The target is a DUF924 domain-containing protein from Colwelliaceae.

Target sequence: MDKNINVIIDFWFGKIEQELSAAKKNQLWYLSTAQDDATITRQFEHLYERALQGQLNCWSETAKGTMALIIVLDQLPRNMYRGTDKAFKSDHLALQYCLLGLAKGYDKQLSLVERSFFYHPLEHAEDINMQQRCVVEFQRLQQEYQGEKQRQFIRSSLEFAKLHLDIIEQFGRFPYRNQVLGRVSTAEEIEFIEKGVNFGQTRN

Starting nanobody, numbered sequentially along the chain: QVQLQESGGGLVQPGGSLRLSCAASGDINTFRTTGWYRQSPGKQRELVATIANFEVIIHVYSVKGRFTISRENAKNAWYLQMNSLKPEDTGVYYCHAVYTRDFESWGQGTQVTVSS

A model of the two together, with the target as the first chain:
Amino acid sequence: MDKNINVIIDFWFGKIEQELSAAKKNQLWYLSTAQDDATITRQFEHLYERALQGQLNCWSETAKGTMALIIVLDQLPRNMYRGTDKAFKSDHLALQYCLLGLAKGYDKQLSLVERSFFYHPLEHAEDINMQQRCVVEFQRLQQEYQGEKQRQFIRSSLEFAKLHLDIIEQFGRFPYRNQVLGRVSTAEEIEFIEKGVNFGQTRN
Amino acid sequence: QVQLQESGGGLVQPGGSLRLSCAASGDINTFRTTGWYRQSPGKQRELVATIANFEVIIHVYSVKGRFTISRENAKNAWYLQMNSLKPEDTGVYYCHAVYTRDFESWGQGTQVTVSS
């Protein structure tokens, strides 16, 4: 297939051992620098543009190709277009590839760490049904893996999925996106943003 | 934004110690990462230390063995213990937390000055 699929997978996940990426990949995923963002833009923005234009749709014929499409459309825009509405512009397309892949069982052909990102378009959707689906998928993973680190990773992922569901149950949308998307926040959303994760304690 | 408040900065002589604290307004168990950045005069902000997935990472080689990061979930706080301080450690230190890839928070910063 297209060698760019493996380039994207190797870039995002690195070497996968015992179903997981190295712990240092958390730096790329959650603590990326301006240099990381510039590297991502330089290396992958042309593929992102092709994906937007439908030119990479044939990648969706395999589990790995679908995983690469999800990374390109769901994850990389958050680096390339950080702080702008463009960061979220392709989320709906990533969700479509995610749902297609789920219907074909593609996630089950992937490692645990890849599967977790395969489900992220569900977690990112401002849609209660997608949020509920995300929780179900992580609940299923709890029964499929026995390693201590694997189970800890799944438990953490499930907790974050539940927190996202709680936000959508409460507000119907992610309030921390409002400013970037030009959406007027309600008083409750302003309080949520200013007090942070207080919603978890309120919704017990 | 999640409210983060630093404390513990100040003026200290070379070889001295300071303990920085970050207090969060929410439950820090819901954060994917908690950590500290610093910005030295005339330089860009750099990541110093983080806790993610129960792992501690010291990101600046020159502070290994001198700085320790820890957190107290019950107090919604995390700390940077800075020992054997050097003038090169002078800067504004910011606590930082990531909830999601879409949502992170910064403290306003606390000044650390190491000079005789």
């Amino acid at each position: 297939m297209d060698k760019n699929i493996n380039v994207i997978i190797d870039f995002w996940f690195g070497k996968i051992e015992q179903e997981l990426s190295a712990a240092k990949k958390n730096q790329l995923w959650y603590l990326s620098t301006a240099q990381d963002d510039a590297t991502i833009t330089r290396q992958f923005e042309h593929l992102y543009e092709r994906a937007l234009q439908g030119q990479l749709n044939c990648w969706s014929e395999t589990a790995k190709g679908t995983m690469a499409l999800i990374i390109v459309l769901d994850q990389l825009p958050r680096n390339m277009y950080r702080g702008t509405d463009k960061a979220f512009k392709s989320d709906h397309l990533a969700l479509q590839y995610c749902l297609l892949g789920l219907a074909k069982g593609y996630d089950k052909q992937l490692s645990l760490v890849e599967r977790s990102f395969f489900y992220h378009p569900l977690e990112h959707a401002e849609d209660i049904n997608m949020q509920q689906r995300c929780v179900v998928e992580f609940q299923r993973l709890q029964q499929e893996y026995q390693g201590e680190k694997q189970r800890q990773f799944i438990r953490s992922s499930l907790e974050f999925a539940k927190l996202h569901l709680d936000i959508i149950e409460q507000f119907g949308r992610f309030p921390y996106r409002n400013q970037v998307l030009g959406r007027v926040s309600t008083a409750e959303e302003i309080e949520f943003i200013e007090k942070g994760v207080n919603f978890g304690q309120t919704r017990n | 934004q999640v409210q983060l408040q630093e404390s513990g900065g100040g003026l200290v002589q070379p070889g001295g110690s300071l303990r920085l604290s970050c207090a969060a307004s929410g439950d820090i168990n819901t954060f994917r990462t908690t950590g500290w950045y610093r910005q030295s005069p005339g330089k860009q902000r750099e990541l110093v230390a983080t806790i993610a997935n129960f792992e501690v990472i010291i990101h600046v080689y020159s502070v290994k063995g001198r700085f320790t990061i820890s957190r107290e979930n019950a107090k919604n706080a995390w700390y940077l213990q800075m020992n054997s301080l050097k003038p090169e450690d002078t800067g504004v230190y910011y606590c930082h937390a990531v909830y999601t890839r879409d949502f992170e928070s910064w403290g306003q910063g606390t000044q650390v000055t190491v000079s005789s």

All structures and outcomes here are computed predictions, not measurements.

## Trial 1: Phe54Gln + Val98Tyr

There is reason to expect that Phe54Gln + Val98Tyr makes binding much weaker. Originally, CDR2's Phe54 rests against target Gln152 and CDR3's Val98 against target Tyr30. The variant has no reliable pose, so crowding by the new tyrosine is only a guess. The starting nanobody remains the working design.

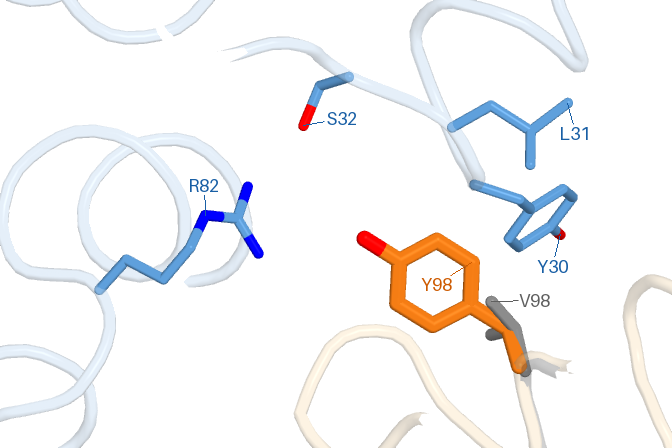
Val98Tyr, with the old side chain gray, the new one orange, and target residues including Tyr30 and Leu31 blue. Throughout, dashed lines are the polar contacts of just the one model drawn; a bond that most other predictions lack is treated as absent in the text.

## Trial 2: Thr33Glu + Arg101Phe

In simulations, the Thr33Glu + Arg101Phe variant is predicted to bind far less favorably than the working design and is dropped. CDR1's Thr33 normally touches target Tyr30 and Leu31, while CDR3's Arg101 hydrogen-bonds to target Trp29, Gln75 and Asn79. A charge beside that hydrophobic pair may be costly, but no dependable pose confirms it.

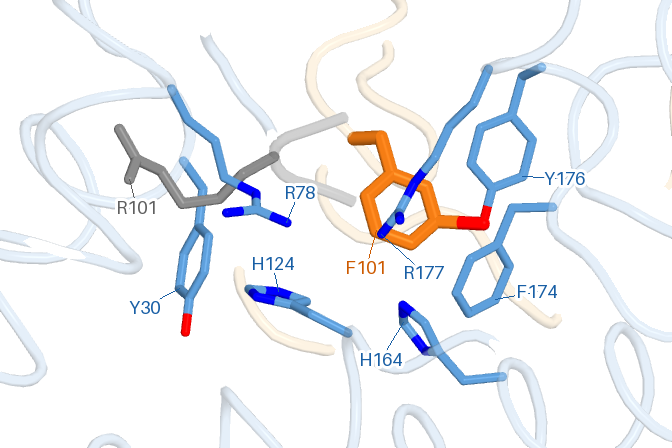
Arg101Phe with target Tyr30, Arg78 and Tyr176.

## Trial 3: Thr50Val + His59Thr

Per the calculations, Thr50Val + His59Thr appears neutral. In CDR2, valine preserves the similarly shaped threonine's contact with target Leu31, while Thr59 gives up histidine's contact with target Gln27, which seems dispensable. Neither mutation is kept.

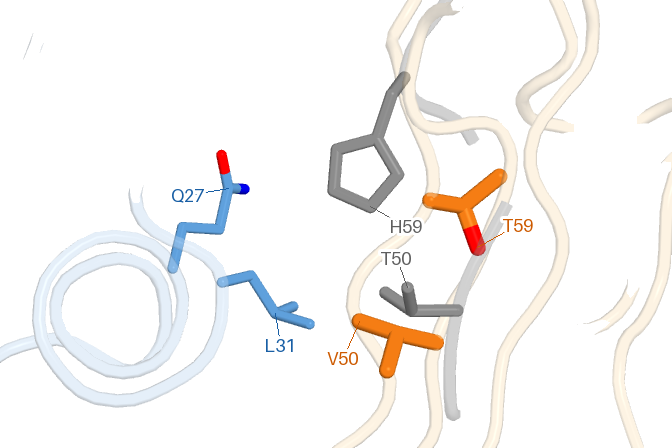
Thr50Val + His59Thr with target Gln27 and Leu31.

## Trial 4: Asn53Tyr + Phe54Leu

Under Asn53Tyr + Phe54Leu, predicted affinity barely moves. CDR2 position 53 trades a hydrogen bond to target Asn26 for packing against target Tyr30, Phe153 and Ser156. Leu54 retains target Gln152 and adds Phe153. Gains and losses may cancel, and the working design stands.

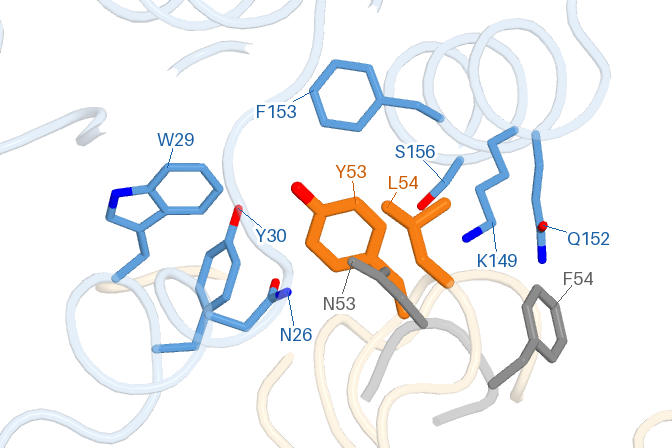
Asn53Tyr + Phe54Leu with target Asn26, Tyr30, Gln152 and Phe153.

## Trial 5: Thr30Arg + Asp102Glu

With Thr30Arg + Asp102Glu, the binder is predicted to grip better. CDR1's Arg30 still touches target Leu163 and adds a salt bridge to target Asp166. In CDR3, the longer Glu102 preserves salt bridges to target Arg78 and Arg177 and contact with Phe88, while also reaching Tyr176. Either mutation could explain the gain, and both are carried forward.

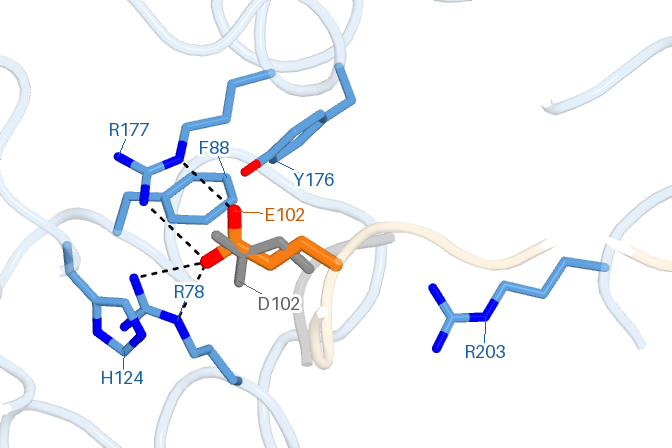
Asp102Glu with target Arg78, Phe88, Tyr176 and Arg177.

## Trial 6: Val56Tyr + Glu102Tyr

Val56Tyr + Glu102Tyr can be expected to weaken binding greatly. CDR2 position 56 touches target Ala23 either way. Tyr102 loses the salt bridges to target Arg78 and Arg177, instead hydrogen-bonding to the target backbone at Gly83 and Thr84 as the pose shifts. The missing charge is a plausible cause, and both mutations are discarded.

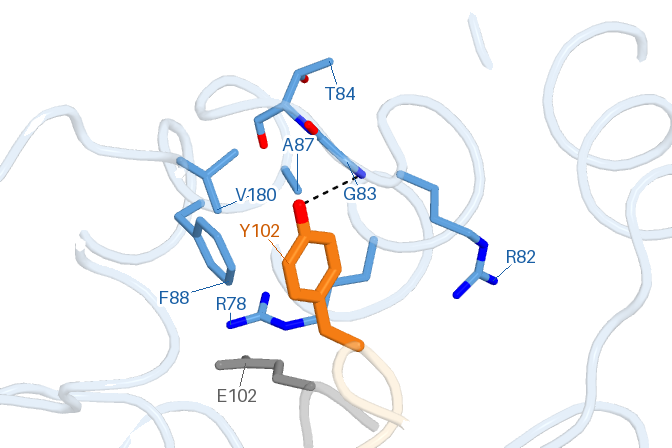
Glu102Tyr with target Arg78, Gly83, Thr84 and Phe88.

## Trial 7: Thr100Asp + Arg101Lys

The modelled Thr100Asp + Arg101Lys variant binds about as favorably as the working design, which stays. CDR3's Asp100 only grazes target His164, where threonine packed. Lys101 retains hydrogen bonds to the target's Gln75 and Asn79 side chains but loses those to its backbone. The binder shifts, with new contacts elsewhere perhaps compensating.

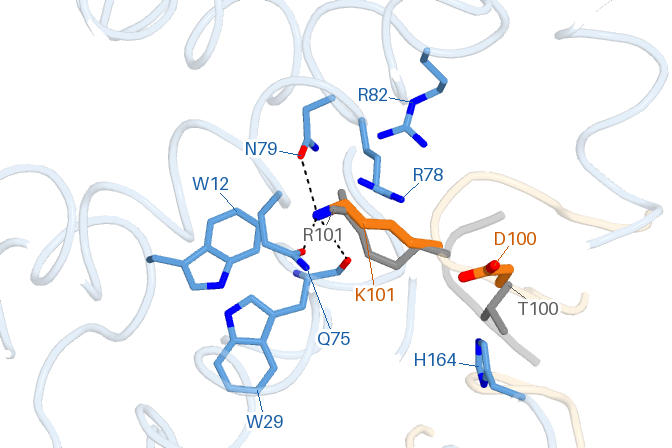
Thr100Asp + Arg101Lys with target Gln75, Asn79 and His164.

## Trial 8: Arg32Phe + Glu55Thr

Arg32Phe + Glu55Thr appears to compromise predicted binding severely and is rejected. CDR1's Arg32 packs against target Tyr30 and Phe160 and hydrogen-bonds to that tyrosine, whereas CDR2's Glu55 merely brushes target Gln152. Losing arginine therefore seems the likelier problem, although the variant cannot be placed reliably.

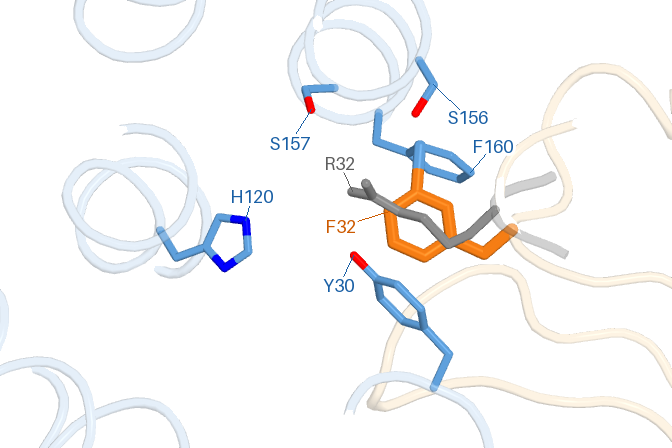
Arg32Phe with target Tyr30 and Phe160.

## Trial 9: Arg32Tyr + Glu102Met

Under Arg32Tyr + Glu102Met, computed affinity falls sharply. The pair removes both the arginine that bonds to target Tyr30 and the acid that pairs with target Arg78 and Arg177. No convincing pose emerges, and either loss could be responsible. Neither mutation stays.

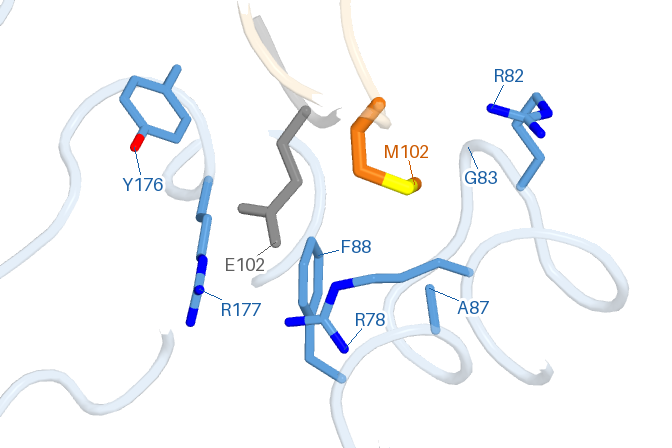
Glu102Met with target Arg78, Phe88 and Arg177.

## Trial 10: Phe31Ile + Tyr99Asp

With Phe31Ile + Tyr99Asp, the binder's expected grip is far worse, so the pair is dropped. CDR1's Phe31 only skims target Phe160, while CDR3's Tyr99 lies against target Leu163. Aspartate may suit that hydrophobic neighbor poorly, but the variant's placement is uncertain.

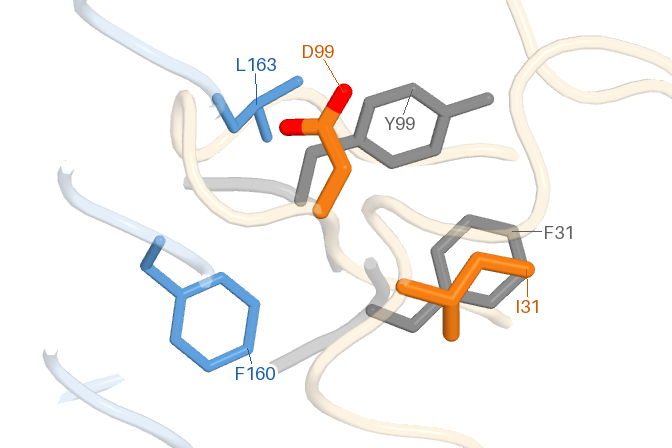
Phe31Ile + Tyr99Asp laid onto the earlier design's pose, with target Phe160 and Leu163.

## Trial 11: Phe31Met + His96Leu

There is reason to expect that Phe31Met + His96Leu weakens binding. Before and after, position 31 hardly reaches target Phe160, and CDR3 position 96 hardly reaches target Leu31. Binder Thr33 loses contact with target Tyr30, but the contacts offer no clear explanation. The working design is unchanged.

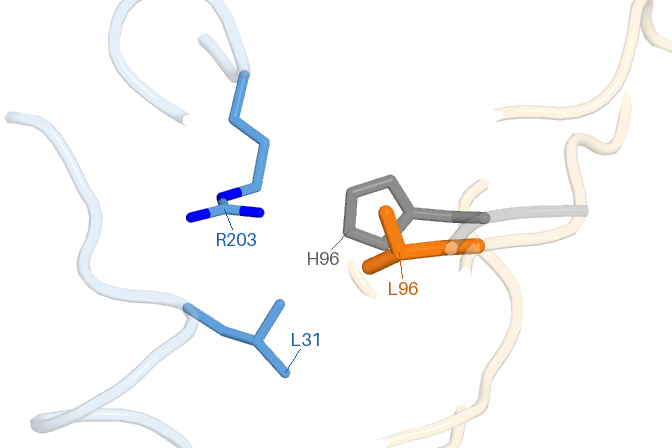
His96Leu with target Leu31 and Arg203.

## Trial 12: Glu55Trp + Tyr99Phe

In simulations, the Glu55Trp + Tyr99Phe variant is predicted to bind more favorably, and it becomes the working design. Trp55 lays its broad ring against target Gln152 and Phe153, where glutamate made little contact. Phe99, lacking the hydroxyl, moves from target Leu163 to Ile167, Tyr176 and Val197. Both may bury more nonpolar surface.

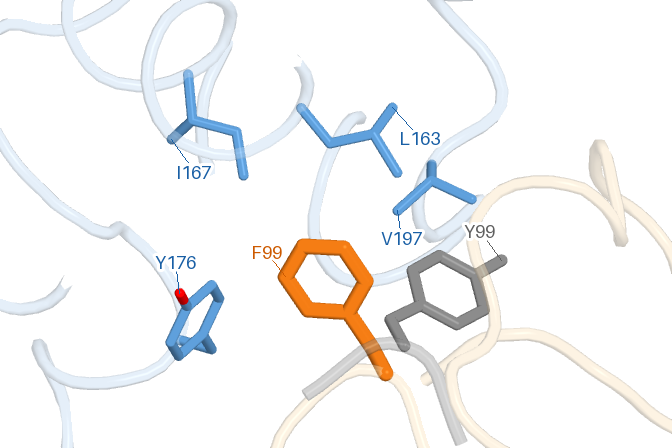
Tyr99Phe with target Leu163, Ile167, Tyr176 and Val197.

## Trial 13: Asn53Ser + Trp55Gly

Per the calculations, Asn53Ser + Trp55Gly appears to compromise binding. Position 53 switches its hydrogen bond from target Asn26 to Ser156, and glycine forfeits tryptophan's packing against target Gln152 and Phe153. This fits a useful role for the ring without isolating it. Neither mutation is kept.

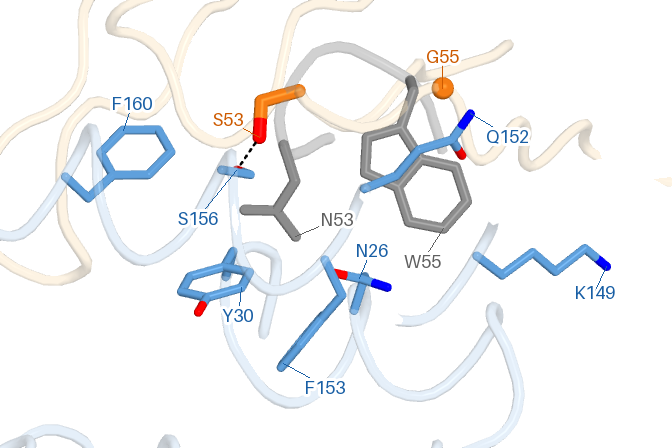
Asn53Ser + Trp55Gly with target Asn26, Gln152, Phe153 and Ser156.

## Trial 14: Arg30Asn + Arg101Asp

Under Arg30Asn + Arg101Asp, predicted affinity stays about level. Asn30 still touches target Leu163. Asp101 gives up arginine's hydrogen bonds, rests against target Tyr30, and exchanges one like-charged target neighbor, Arg82, for another, Glu123. The contacts do not explain why this charge reversal is tolerated. Both binder arginines remain.

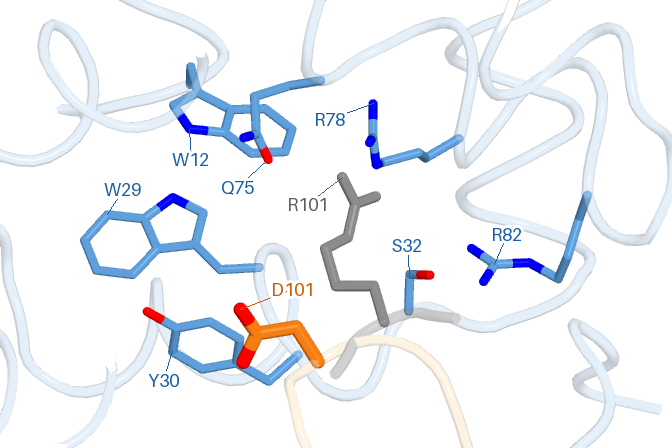
Arg101Asp with target Trp29, Tyr30, Gln75 and Arg82.

## Trial 15: Ile58Leu + Phe103Tyr

With Ile58Leu + Phe103Tyr, the modelled binder grips better. CDR2's Leu58 holds on to target Gln27 and adds Ala23. CDR3's Tyr103 keeps its ring against target Tyr176, and its new hydroxyl bonds to the backbone of target Ile193. Both may refine the fit, and both are adopted.

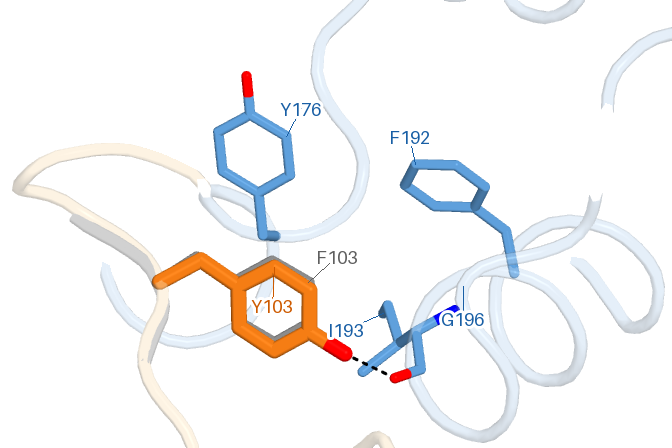
Phe103Tyr with target Tyr176 and Ile193.

## Trial 16: Thr33Ala + Ala52Ile

Thr33Ala + Ala52Ile is expected to strengthen binding. Ala33 maintains contact with target Leu31, while CDR2's larger Ile52 extends from target Asn26 to Tyr30 and Leu31. Better hydrophobic coverage may outweigh losses elsewhere, including binder Asn53's hydrogen bond to target Asn26. Both mutations join the working design.

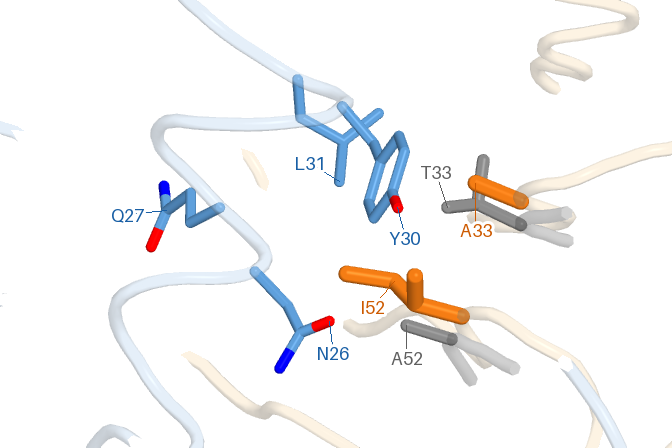
Thr33Ala + Ala52Ile with target Asn26, Tyr30 and Leu31.

## Trial 17: Asn53Arg + Arg101Lys

The Asn53Arg + Arg101Lys variant is predicted to bind less favorably than the working design and is set aside. Arg53 leaves target Phe160 and gains hydrogen bonds to target Tyr30, Phe153, Ser156 and Ser157. Lys101 still bonds to target Gln75 but loses Asn79 and the backbone bonds. Since lysine was tolerated earlier, burying Arg53's charge may be the cost, though the surrounding design has also changed.

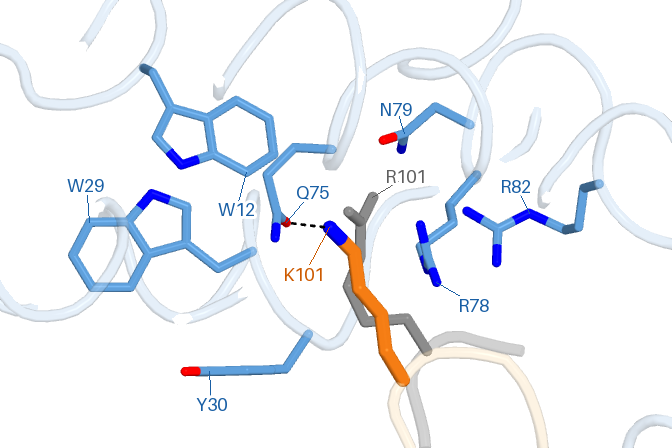
Arg101Lys with target Trp29, Gln75, Arg78 and Asn79.

## Trial 18: Ile52Asp + Thr100Leu

In the predictions, Ile52Asp + Thr100Leu appears to compromise binding badly. Asp52 hydrogen-bonds to target Asn26 but abandons Tyr30 and Leu31, and the pose shifts. Leu100 adds target Phe160 and His164 to its Tyr176 contact. Replacing hydrophobic packing with a charge at position 52 is the likelier culprit. Neither mutation is kept.

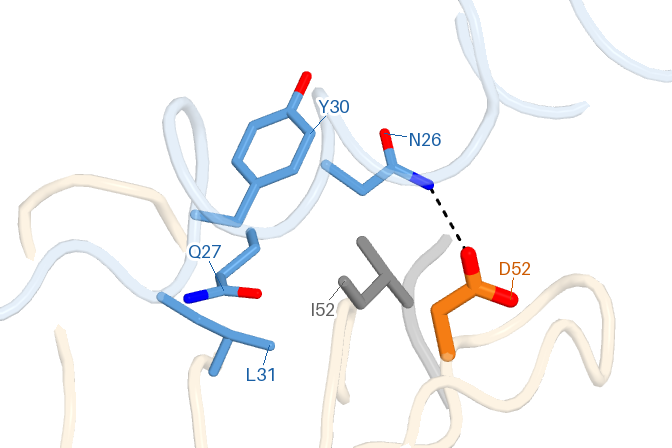
Ile52Asp with target Asn26, Tyr30 and Leu31.

## What this target wants

The best design comes from trial 16 and carries Thr30Arg + Thr33Ala + Ala52Ile + Glu55Trp + Ile58Leu + Tyr99Phe + Asp102Glu + Phe103Tyr. It is predicted to bind far better than the start, with a confidently modelled interface.

Final sequence: QVQLQESGGGLVQPGGSLRLSCAASGDINRFRATGWYRQSPGKQRELVATIINFWVILHVYSVKGRFTISRENAKNAWYLQMNSLKPEDTGVYYCHAVFTREYESWGQGTQVTVSS

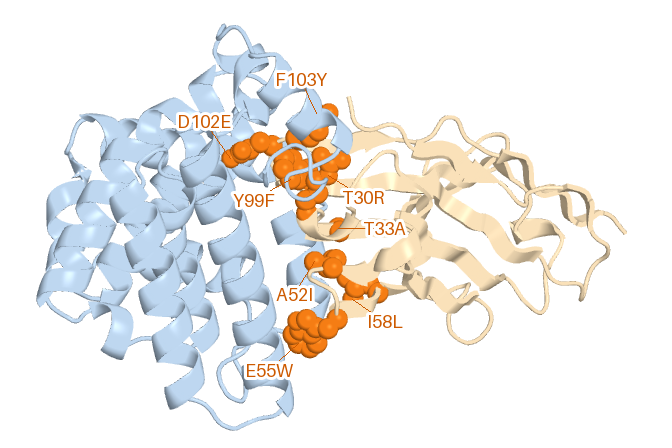
The final complex, with the target pale blue, the binder pale orange and mutated side chains as orange spheres.

Because mutations come in pairs, individual preferences are inferences. The predictions favor covering target Tyr30 and Leu31 with a hydrophobic residue at binder position 52, a small neutral one at 33, and arginine at 32. They also favor a large aromatic at 55 against target Gln152 and Phe153, and leucine at 58 beside target Ala23 and Gln27.

In CDR3, they favor phenylalanine at 99 and tyrosine at 103 against target Tyr176, plus an acid at 102 facing target Arg78. Binder Arg30 and Arg101 look more replaceable than their contacts suggest.

The changes to avoid, on these predictions, are acids at binder positions 33, 52 or 99, aromatics in place of Arg32, stripping the ring from 55, and removing the negative charge at 102.